# A minibinder interface on the response regulator PhoB

The target was PhoB from Thermosporothrix, the response regulator of a two-component system controlling the phosphate regulon. The sequence used may cover only one domain.

Target sequence: MTSIRQNEEGNPKQKTVLVIEDDTCNAEMLTLMLQQETPYSVISLTEDLEPTYLIRRVREIDPALLLLDYRLPRTTGLELYDRLQAIQELQHIPTIVITAGIERDQQEELEKRKIPLIYKPFEMDDFLRSIEEIIE

Starting minibinder, 69 residues: SIAEFIKKLIKALKNTEFSEFAGWFEALLEEEDDEVLEELFDEYIEEAKEENPRLYRYLKELKKMAENQ

Predicted structure:
């Protein structure tokens, strides 16, 4: 059952998942999966992934969840997360990092920040459950 | 082209539990005739229906989206 509650202005309040992933193929598949399996709105950012631009877009979108690839063309998911956390109004946005693999010291840095990590390839139902536990 | 779509699909499938199906589609890329390739791809999609109905739905939708490009 989709749980969409309307605010006083009559528009449904729909939670948005923001995907930051430079591989358009991966982003399109992930978007389709989320759109078909969840009630969430999905926005993906795949081009012009400069950190300053990304921070502005996160602020504008104010997502219920940020899905962040660890390796990005001009930054890492961890570096971007830290920059977002330095901005008080963005500290509430939960983040999951997705990766094909990372080094032990990188994993330890994510664990220190309590950032959930999902490894590729993933099982669909496990992935969806992780997202729902964080958004709900 | 259909070949470019299939290459993109294979890459995406490898990131999910559907990675085993990537091999099905990799073999198709040996076919150089795009019309024959598309026909074979459609046959492989229909074969997925019985084996993995969730994947079948994703494949049908992804192909529809690509055709509207």
């Amino acid at each position: 059952m989709t749980s969409i509650r309307q605010n006083e202005e009559g528009n449904p309040k729909q939670k948005t998942v923001l995907v930051i992933e430079d591989d358009t193929c991966n982003a399109e598949m992930l978007t389709l999966m989320l759109q078909q399996e969840t009630p969430y709105s999905v926005i993906s950012l795949t081009e012009d992934l400069e950190p300053t631009y990304l921070i502005r877009r996160v602020r504008e979108i104010d997502p219920a969840l940020l899905l962040l690839d660890y390796r990005l063309p001009r930054t890492t998911g961890l570096e971007l997360y830290d920059r977002l956390q330095a901005i008080q109004e963005l500290q509430h946005i939960p983040t999951i990092v997705i990766t094909a693999g990372i080094e032990r010291d990188q994993q330890e840095e994510l664990e220190k920040r309590k950032i959930p990590l999902i490894y590729k390839p993933f099982e669909m139902d496990d992935f969806l459950r992780s997202i729902e536990e964080i958004i709900e | 082209s259909i070949a470019e779509f299939i290459k993109k699909l294979i890459k995406a499938l490898k990131n999910t539990e559907f990675s085993e199906f990537a091999g099905w589609f990799e073999a198709l890329l040996e076919e150089e005739d795009d019309e024959v390739l598309e026909e074979l791809f459609d046959e492989y999609i229909e074969e997925a229906k019985e084996e993995n109905p969730r994947l079948y739905r994703y494949l049908k939708e992804l192909k529809k989206m690509a055709e509207n490009q």

The site comprised a helical stretch of the target from Cys25 to Glu37, the loop from Lys120 to Glu123, and the helix beginning at Met124. The binder faced it with helix 1, the following loop and helix 4. All structures and binding effects were computed rather than measured, and the predictions may be mistaken. Each variant was compared with the baseline, the best design up to that point.

## The polar contacts of binder positions 15 and 54

The first variant had glutamine in place of Asn15. This helix 1 residue hydrogen-bonded to the target's Asn26, lay against Lys120 and made a backbone hydrogen bond with Phe122. The variant came out behind in the prediction and could not be placed reliably on the target. The longer side chain may have carried the amide out of position.

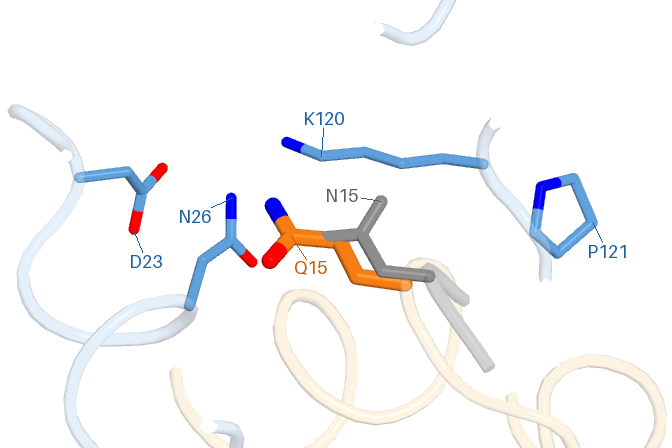
Glutamine in place of Asn15, overlaid on the baseline pose near target Asp23, Asn26, Lys120 and Pro121, with the old side chain gray, the new one orange and target residues blue. Only one of the repeated predictions is pictured each time, with dashes for its possible hydrogen bonds; a bond that most other predictions lack is treated as absent in the text.

Alanine was tried in place of Arg54, a helix 4 residue that formed salt bridges with the target's Glu37 and Asp125 and rested on Met124. The modelled interaction got weaker, and the binding position became uncertain. A methyl group offers neither the charge nor the reach for those contacts, which probably explains the loss.

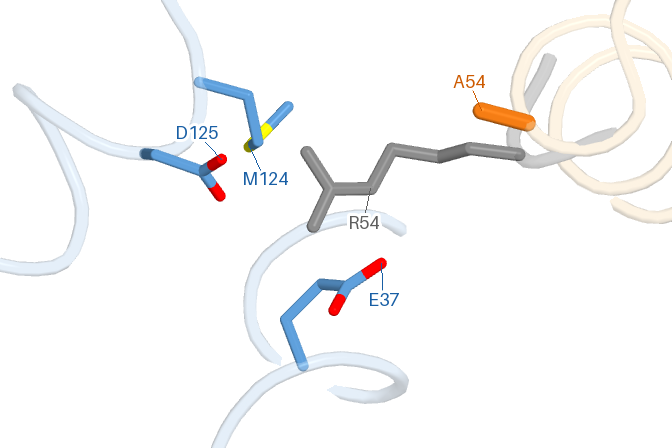
Alanine in place of Arg54, overlaid on the baseline pose beside target Glu37, Met124 and Asp125.

Another variant had aspartate in place of Asn15, the neighbor of target Asn26, Lys120 and Phe122. It was expected to be a weaker binder and had no dependable docked structure. Aspartate matches asparagine in size but cannot donate a side-chain hydrogen bond, so the amide itself may have mattered.

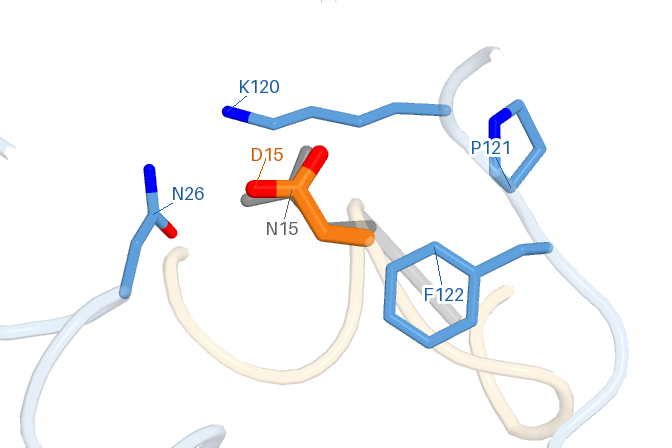
Aspartate in place of Asn15, overlaid on the baseline pose near target Asn26, Lys120, Pro121 and Phe122.

Lysine in place of Arg54 kept a positive charge at the position that bridged target Glu37 and Asp125. The change was predicted to be damaging, again leaving the placement in doubt. Taken with alanine, this suggested that arginine's broad guanidinium group spanned the acids better than a compact amine could.

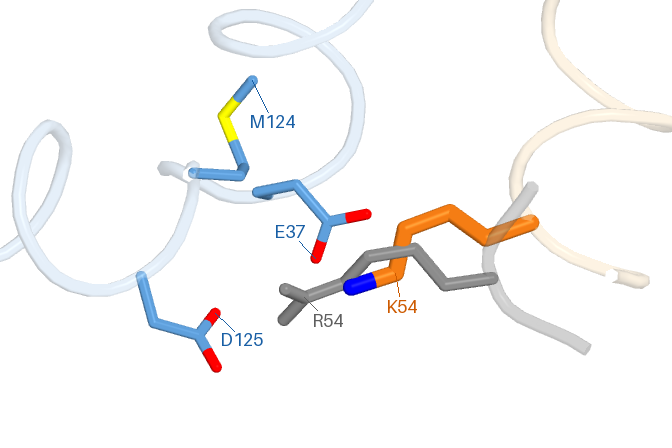
Lysine in place of Arg54, with target Glu37, Met124 and Asp125.

## Along the target helix from Cys25 to Glu37

Lysine was introduced in place of Phe5, a helix 1 residue with no consistent target contact. The modelled interaction got stronger, and this variant became the baseline. Lys5 lay against the target's Cys25 and formed a salt bridge with Glu28, plausibly because its long chain could cover the first while delivering a charge to the second.

Contacts also shifted elsewhere. Binder Leu9 reached Cys25 and Leu13 reached Met29. Binder Lys11 lost its salt bridge with Asp23, Glu17 its backbone bond with Phe122, and Phe18 its contact with Met29.

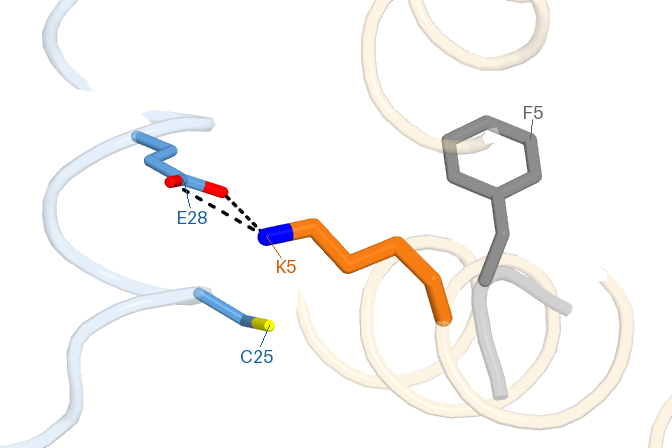
Lysine in place of Phe5, with target Cys25 and Glu28.

In helix 4, alanine was put in place of Arg57, which in this baseline formed a salt bridge with target Glu37. The variant was expected to be a much weaker binder, and its position on the target was unresolved. Removing a positive charge beside this acidic edge was a likely cause.

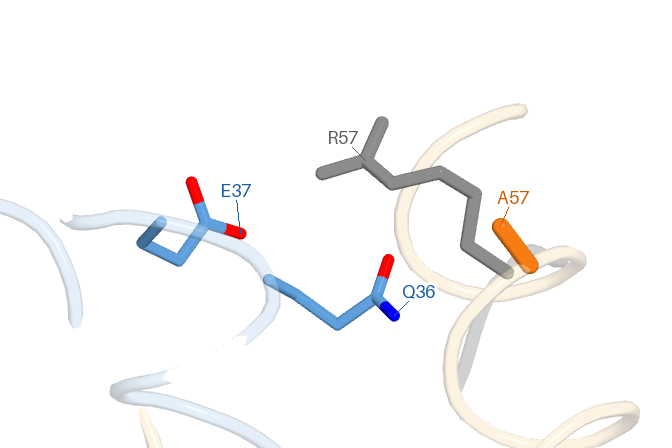
Alanine in place of Arg57, overlaid on the baseline pose beside target Gln36 and Glu37.

The next variant had leucine in place of Tyr58, whose ring lay against target Met33, Gln36 and Met124 and which hydrogen-bonded to Glu37. It came out far behind in the prediction, with no trustworthy binding arrangement. Leucine lacks both the broad ring and the hydroxyl, and either could have been important.

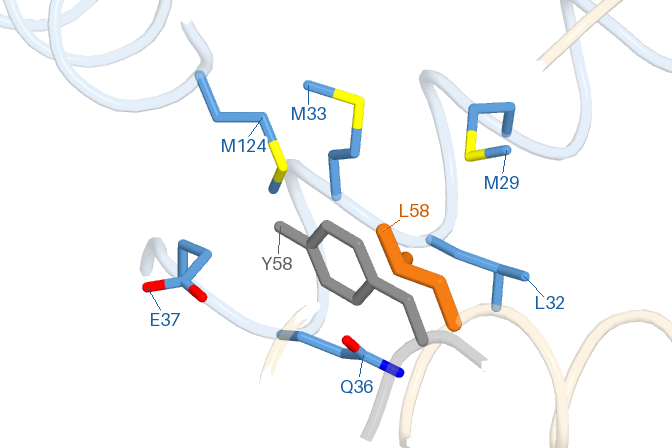
Leucine in place of Tyr58, with target Met29, Leu32, Met33, Gln36, Glu37 and Met124.

## The hydrophobic center and its flanks

One variant combined alanine in place of Leu13, phenylalanine in place of Thr16 and leucine in place of Glu17. Leu13, in helix 1, had contacted target Met29. In the loop, Thr16 had rested on Phe122 and Met124, while Glu17 only grazed Phe122 and Glu123. The modelled interaction got much stronger, and all three changes entered the baseline.

Phe16 now sat against the target's Met29, Leu30 and Phe122, Leu17 covered Met124, and Ala13 scarcely reached Met29. Binder Leu9 also gained contact with Met29, and Tyr58 packed against Glu37. The likely benefit was better coverage of a nonpolar patch, perhaps helped by removing an acid near Glu123, although no single change could be credited.

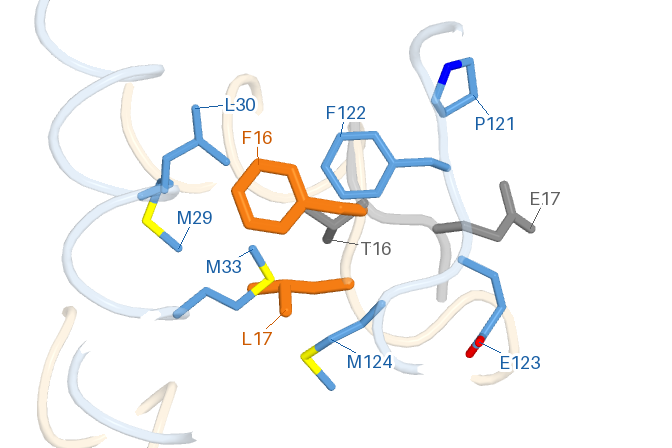
Phenylalanine in place of Thr16 and leucine in place of Glu17, with target Met29, Leu30, Met33 and Pro121 through Met124.

Aspartate was tried in place of Asn52, which lay in the loop before helix 4 and made no lasting target contact. The change was predicted to be tolerated, without a gain, and was not kept. Asp52 also stayed clear of the target, which probably made its charge unimportant.

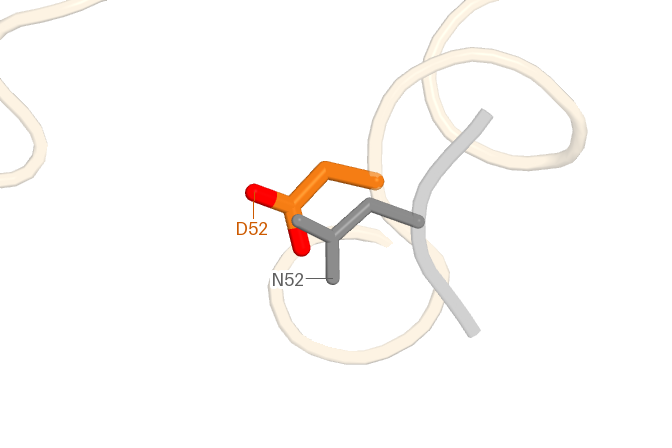
Aspartate in place of Asn52, with no target residue near enough to draw.

Isoleucine was then put in place of Leu62, a helix 4 residue resting on target Met29. This was predicted to be advantageous and was carried forward. Ile62 touched the same methionine, so the contacts did not explain the gain, though its different branching may have fitted more closely.

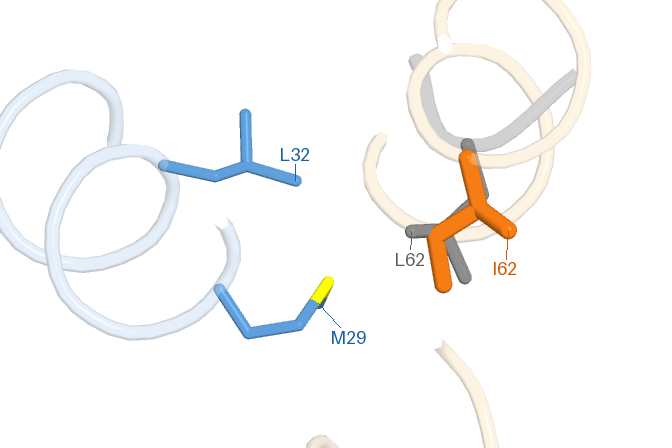
Isoleucine in place of Leu62, with target Met29 and Leu32.

## Around the target loop from Lys120 to Glu123

A further variant had glutamine in place of Asn15, glutamate in place of Pro53 and leucine in place of Lys63. Asn15 had contacted target Lys120 and the Phe122 backbone, whereas the two helix 4 residues had no regular target partner. The variant came out behind in the prediction.

Gln15 kept the backbone bond and hydrogen-bonded to Asn26 but left Lys120. Glu53 and Leu63 remained off the interface, and binder Met65 gained contact with Leu32. The result agreed with the earlier glutamine variant, although the other changes might have contributed by affecting helix 4.

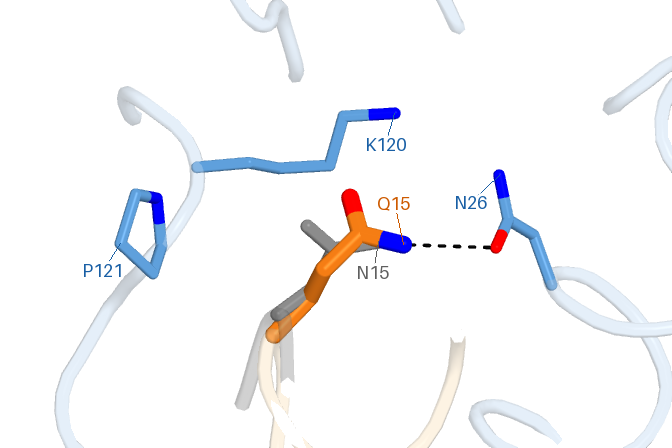
Glutamine in place of Asn15, with target Asn26, Lys120 and Pro121.

Histidine was introduced in place of Ser19, a loop residue that only brushed target Glu123. The modelled interaction stayed about the same, and serine was retained. His19 lay against Pro121 and Phe122 and hydrogen-bonded to the Phe122 backbone, so these added contacts brought no evident benefit.

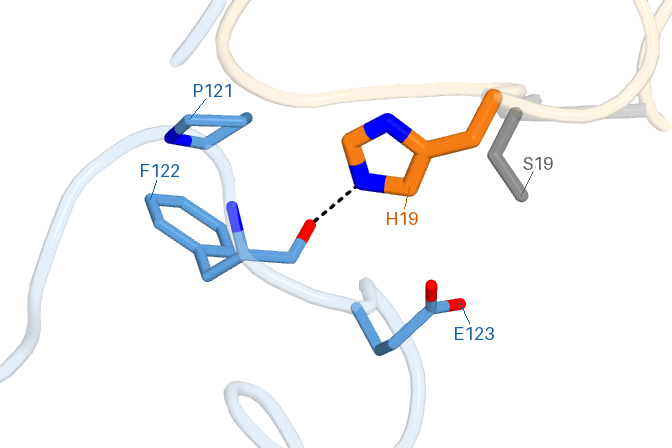
Histidine in place of Ser19, with target Pro121, Phe122 and Glu123.

Glutamate in place of Asn15 was combined with methionine in place of Phe16 and arginine in place of Leu17. Asn15 had met target Lys120 and the Phe122 backbone. Phe16 had nestled among Met29, Leu30, Met33 and Phe122, and Leu17 had covered Met33 and Met124. The variant was expected to be a weaker binder.

Glu15 and Met16 kept their predecessors' partners, and Met16 added a backbone bond with Met124. Arg17 turned to Pro121 and Glu123, forming a salt bridge with the latter and a backbone bond with Phe122. These polar gains perhaps failed to repay the loss of a rigid ring and of leucine's cover over the methionines, but the changes were not separated.

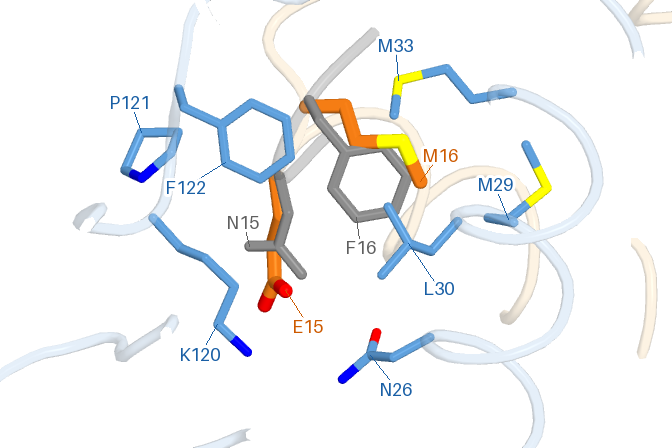
Methionine in place of Phe16 and glutamate in place of Asn15, with target Asn26, Met29, Leu30, Met33, Lys120, Pro121 and Phe122.

## Helix 1, the binder loops and helix 4

Another variant carried tyrosine in place of Lys8, isoleucine in place of Leu9 and threonine in place of Phe18. In helix 1, Lys8 had touched target Cys25, and Leu9 both Cys25 and Met29. In the loop, Phe18 had rested on Met124. The modelled interaction got much weaker.

Tyr8 still met Cys25, but Ile9 barely reached either partner, and Thr18 moved to Pro121 and hydrogen-bonded to Glu123. Binder Lys5 lost Cys25, and Ala12 lost Asn26 and Met29. Binder Ala13 gained Met29, and Arg57 formed a salt bridge with Glu37. The pattern suggested a poorer seating of helix 1 together with lost cover over Met124.

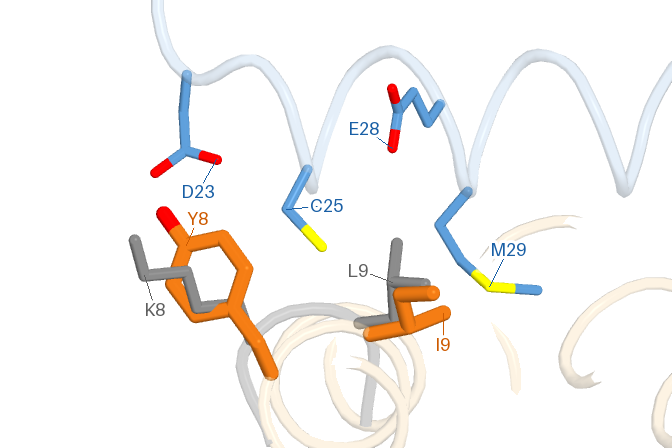
Isoleucine in place of Leu9 and tyrosine in place of Lys8, with target Asp23, Cys25, Glu28 and Met29.

Aspartate in place of Asn52, still outside the interface, was tested on the current baseline. It came out roughly level in the prediction and was not adopted. As before, the aspartate found no steady target partner.

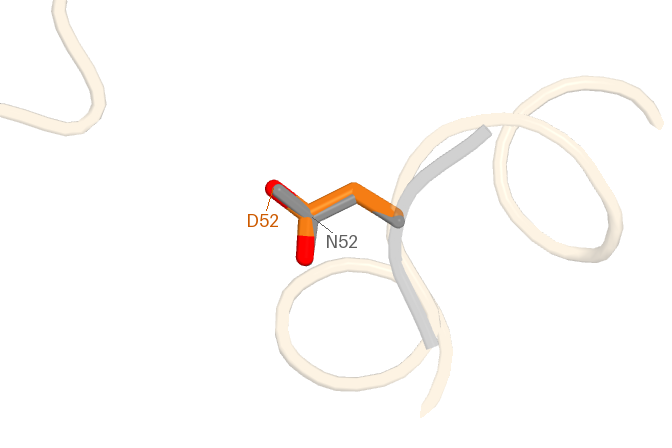
Aspartate in place of Asn52, with no target residue within drawing range.

The following variant had tyrosine in place of Lys5, glycine in place of Ser19 and leucine in place of Ile62. Lys5 had contacted target Cys25 and paired with Glu28, Ser19 had skimmed Glu123, and Ile62 had rested on Met29. The combination was predicted to be strongly damaging.

Tyr5 kept Cys25 but made a neutral hydrogen bond to Glu28, Gly19 lost touch with the target, and Leu62 stayed on Met29. Binder Ala13 again gained Met29, and Arg57 paired with Glu37. Losing the Lys5 charge and undoing the isoleucine change probably both counted, and glycine may have loosened the loop.

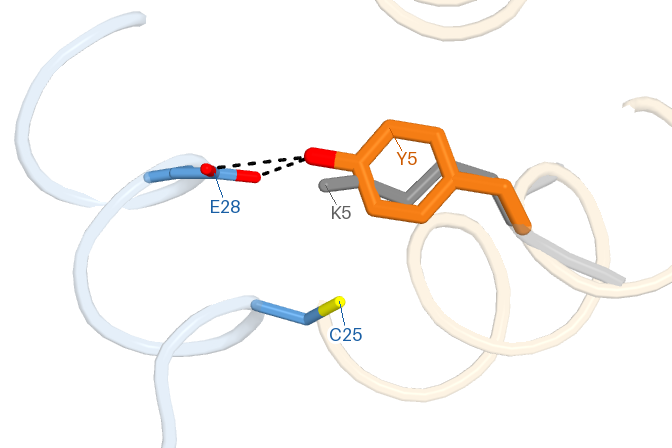
Tyrosine in place of Lys5, with target Cys25 and Glu28.

Isoleucine was tried in place of Ala13, which made only slight contact with target Met29. The variant came out behind in the prediction. Ile13 did pack against Met29, and binder Arg57 gained the Glu37 salt bridge, so the contacts alone did not explain the result. The bulkier side chain may have crowded its neighbors around Met29.

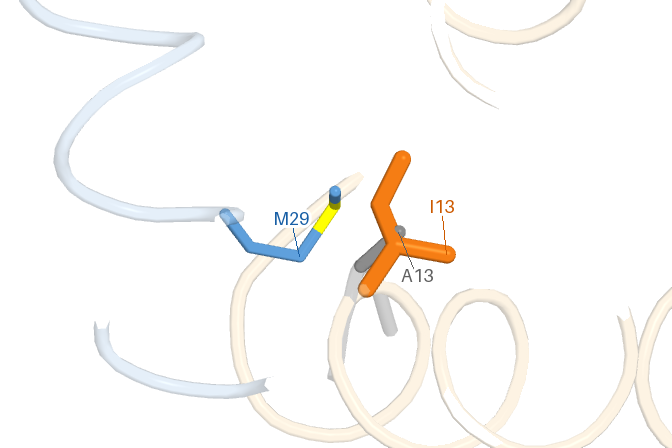
Isoleucine in place of Ala13, with target Met29.

Tyrosine in place of Phe16 was combined with proline in place of Ser19 and tryptophan in place of Tyr58. Phe16 had contacted target Met29, Leu30, Met33 and Phe122, and Ser19 had grazed Glu123. Tyr58 had lain along Leu32, Met33, Gln36 and Glu37, hydrogen-bonding to the last. The variant was expected to be a much weaker binder.

Tyr16 lost Met29 and reached Lys120, while Pro19 had no stable contact. Trp58 lay against Met29, Leu32, Met33 and Met124, giving up Gln36 and Glu37. Binder Arg57 paired with Glu37, and Lys5 lost Cys25. A hydroxyl in the nonpolar patch, the missing Tyr58 hydrogen bond and a constrained loop were all possible causes.

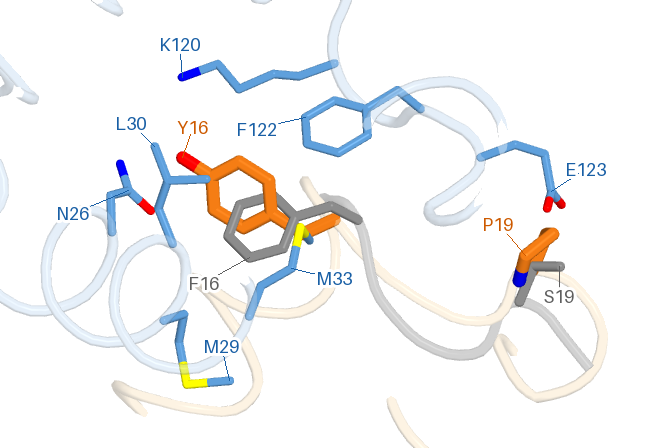
Tyrosine in place of Phe16 and proline in place of Ser19, with target Asn26, Met29, Leu30, Met33, Lys120, Phe122 and Glu123.

## The complete interface

The best design overall carried lysine in place of Phe5, alanine in place of Leu13, phenylalanine in place of Thr16, leucine in place of Glu17 and isoleucine in place of Leu62. It was expected to be a much stronger binder than the starting design, and its interface was modelled with confidence.

Final sequence: SIAEKIKKLIKAAKNFLFSEFAGWFEALLEEEDDEVLEELFDEYIEEAKEENPRLYRYLKEIKKMAENQ

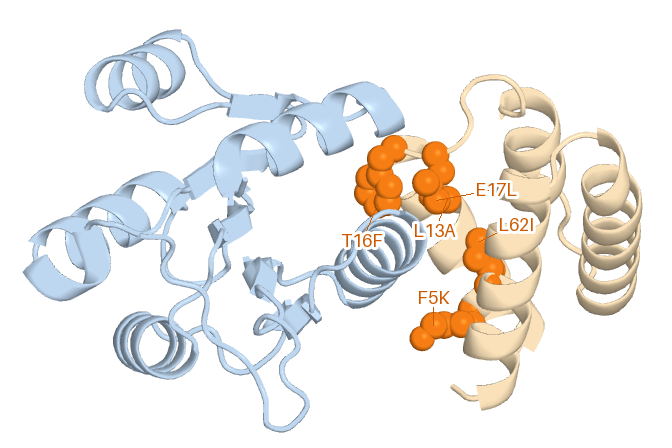
The final complex, with the target pale blue, the binder pale orange and side chains that differ from the start shown as orange spheres.

The predictions favored nonpolar cover over the target's Met29, Leu30, Met33, Phe122 and Met124. Binder Phe16 sat at the center, supported by Leu9, Leu17, Phe18 and Ile62, with small alanines at positions 12 and 13. The evidence for Leu9 and positions 16 to 18 came only from combined changes, and Ala12 was never varied.

Around this center, they favored positive side chains facing the target's acids: Lys5 at Glu28, Arg54 between Glu37 and Asp125, and Arg57 near Glu37, though in the final model it hydrogen-bonded to Gln36. They also favored Tyr58, with its ring on Met33 and its hydrogen bond to Glu37, and the short neutral amide of Asn15 beside Lys120 and the Phe122 backbone.

The predictions argued against lengthening or charging position 15, replacing either arginine, putting isoleucine at position 13 or giving up the tyrosine at 58. Histidine at 19 and aspartate at 52 made little difference, and additional contacts alone did not reliably improve predicted binding.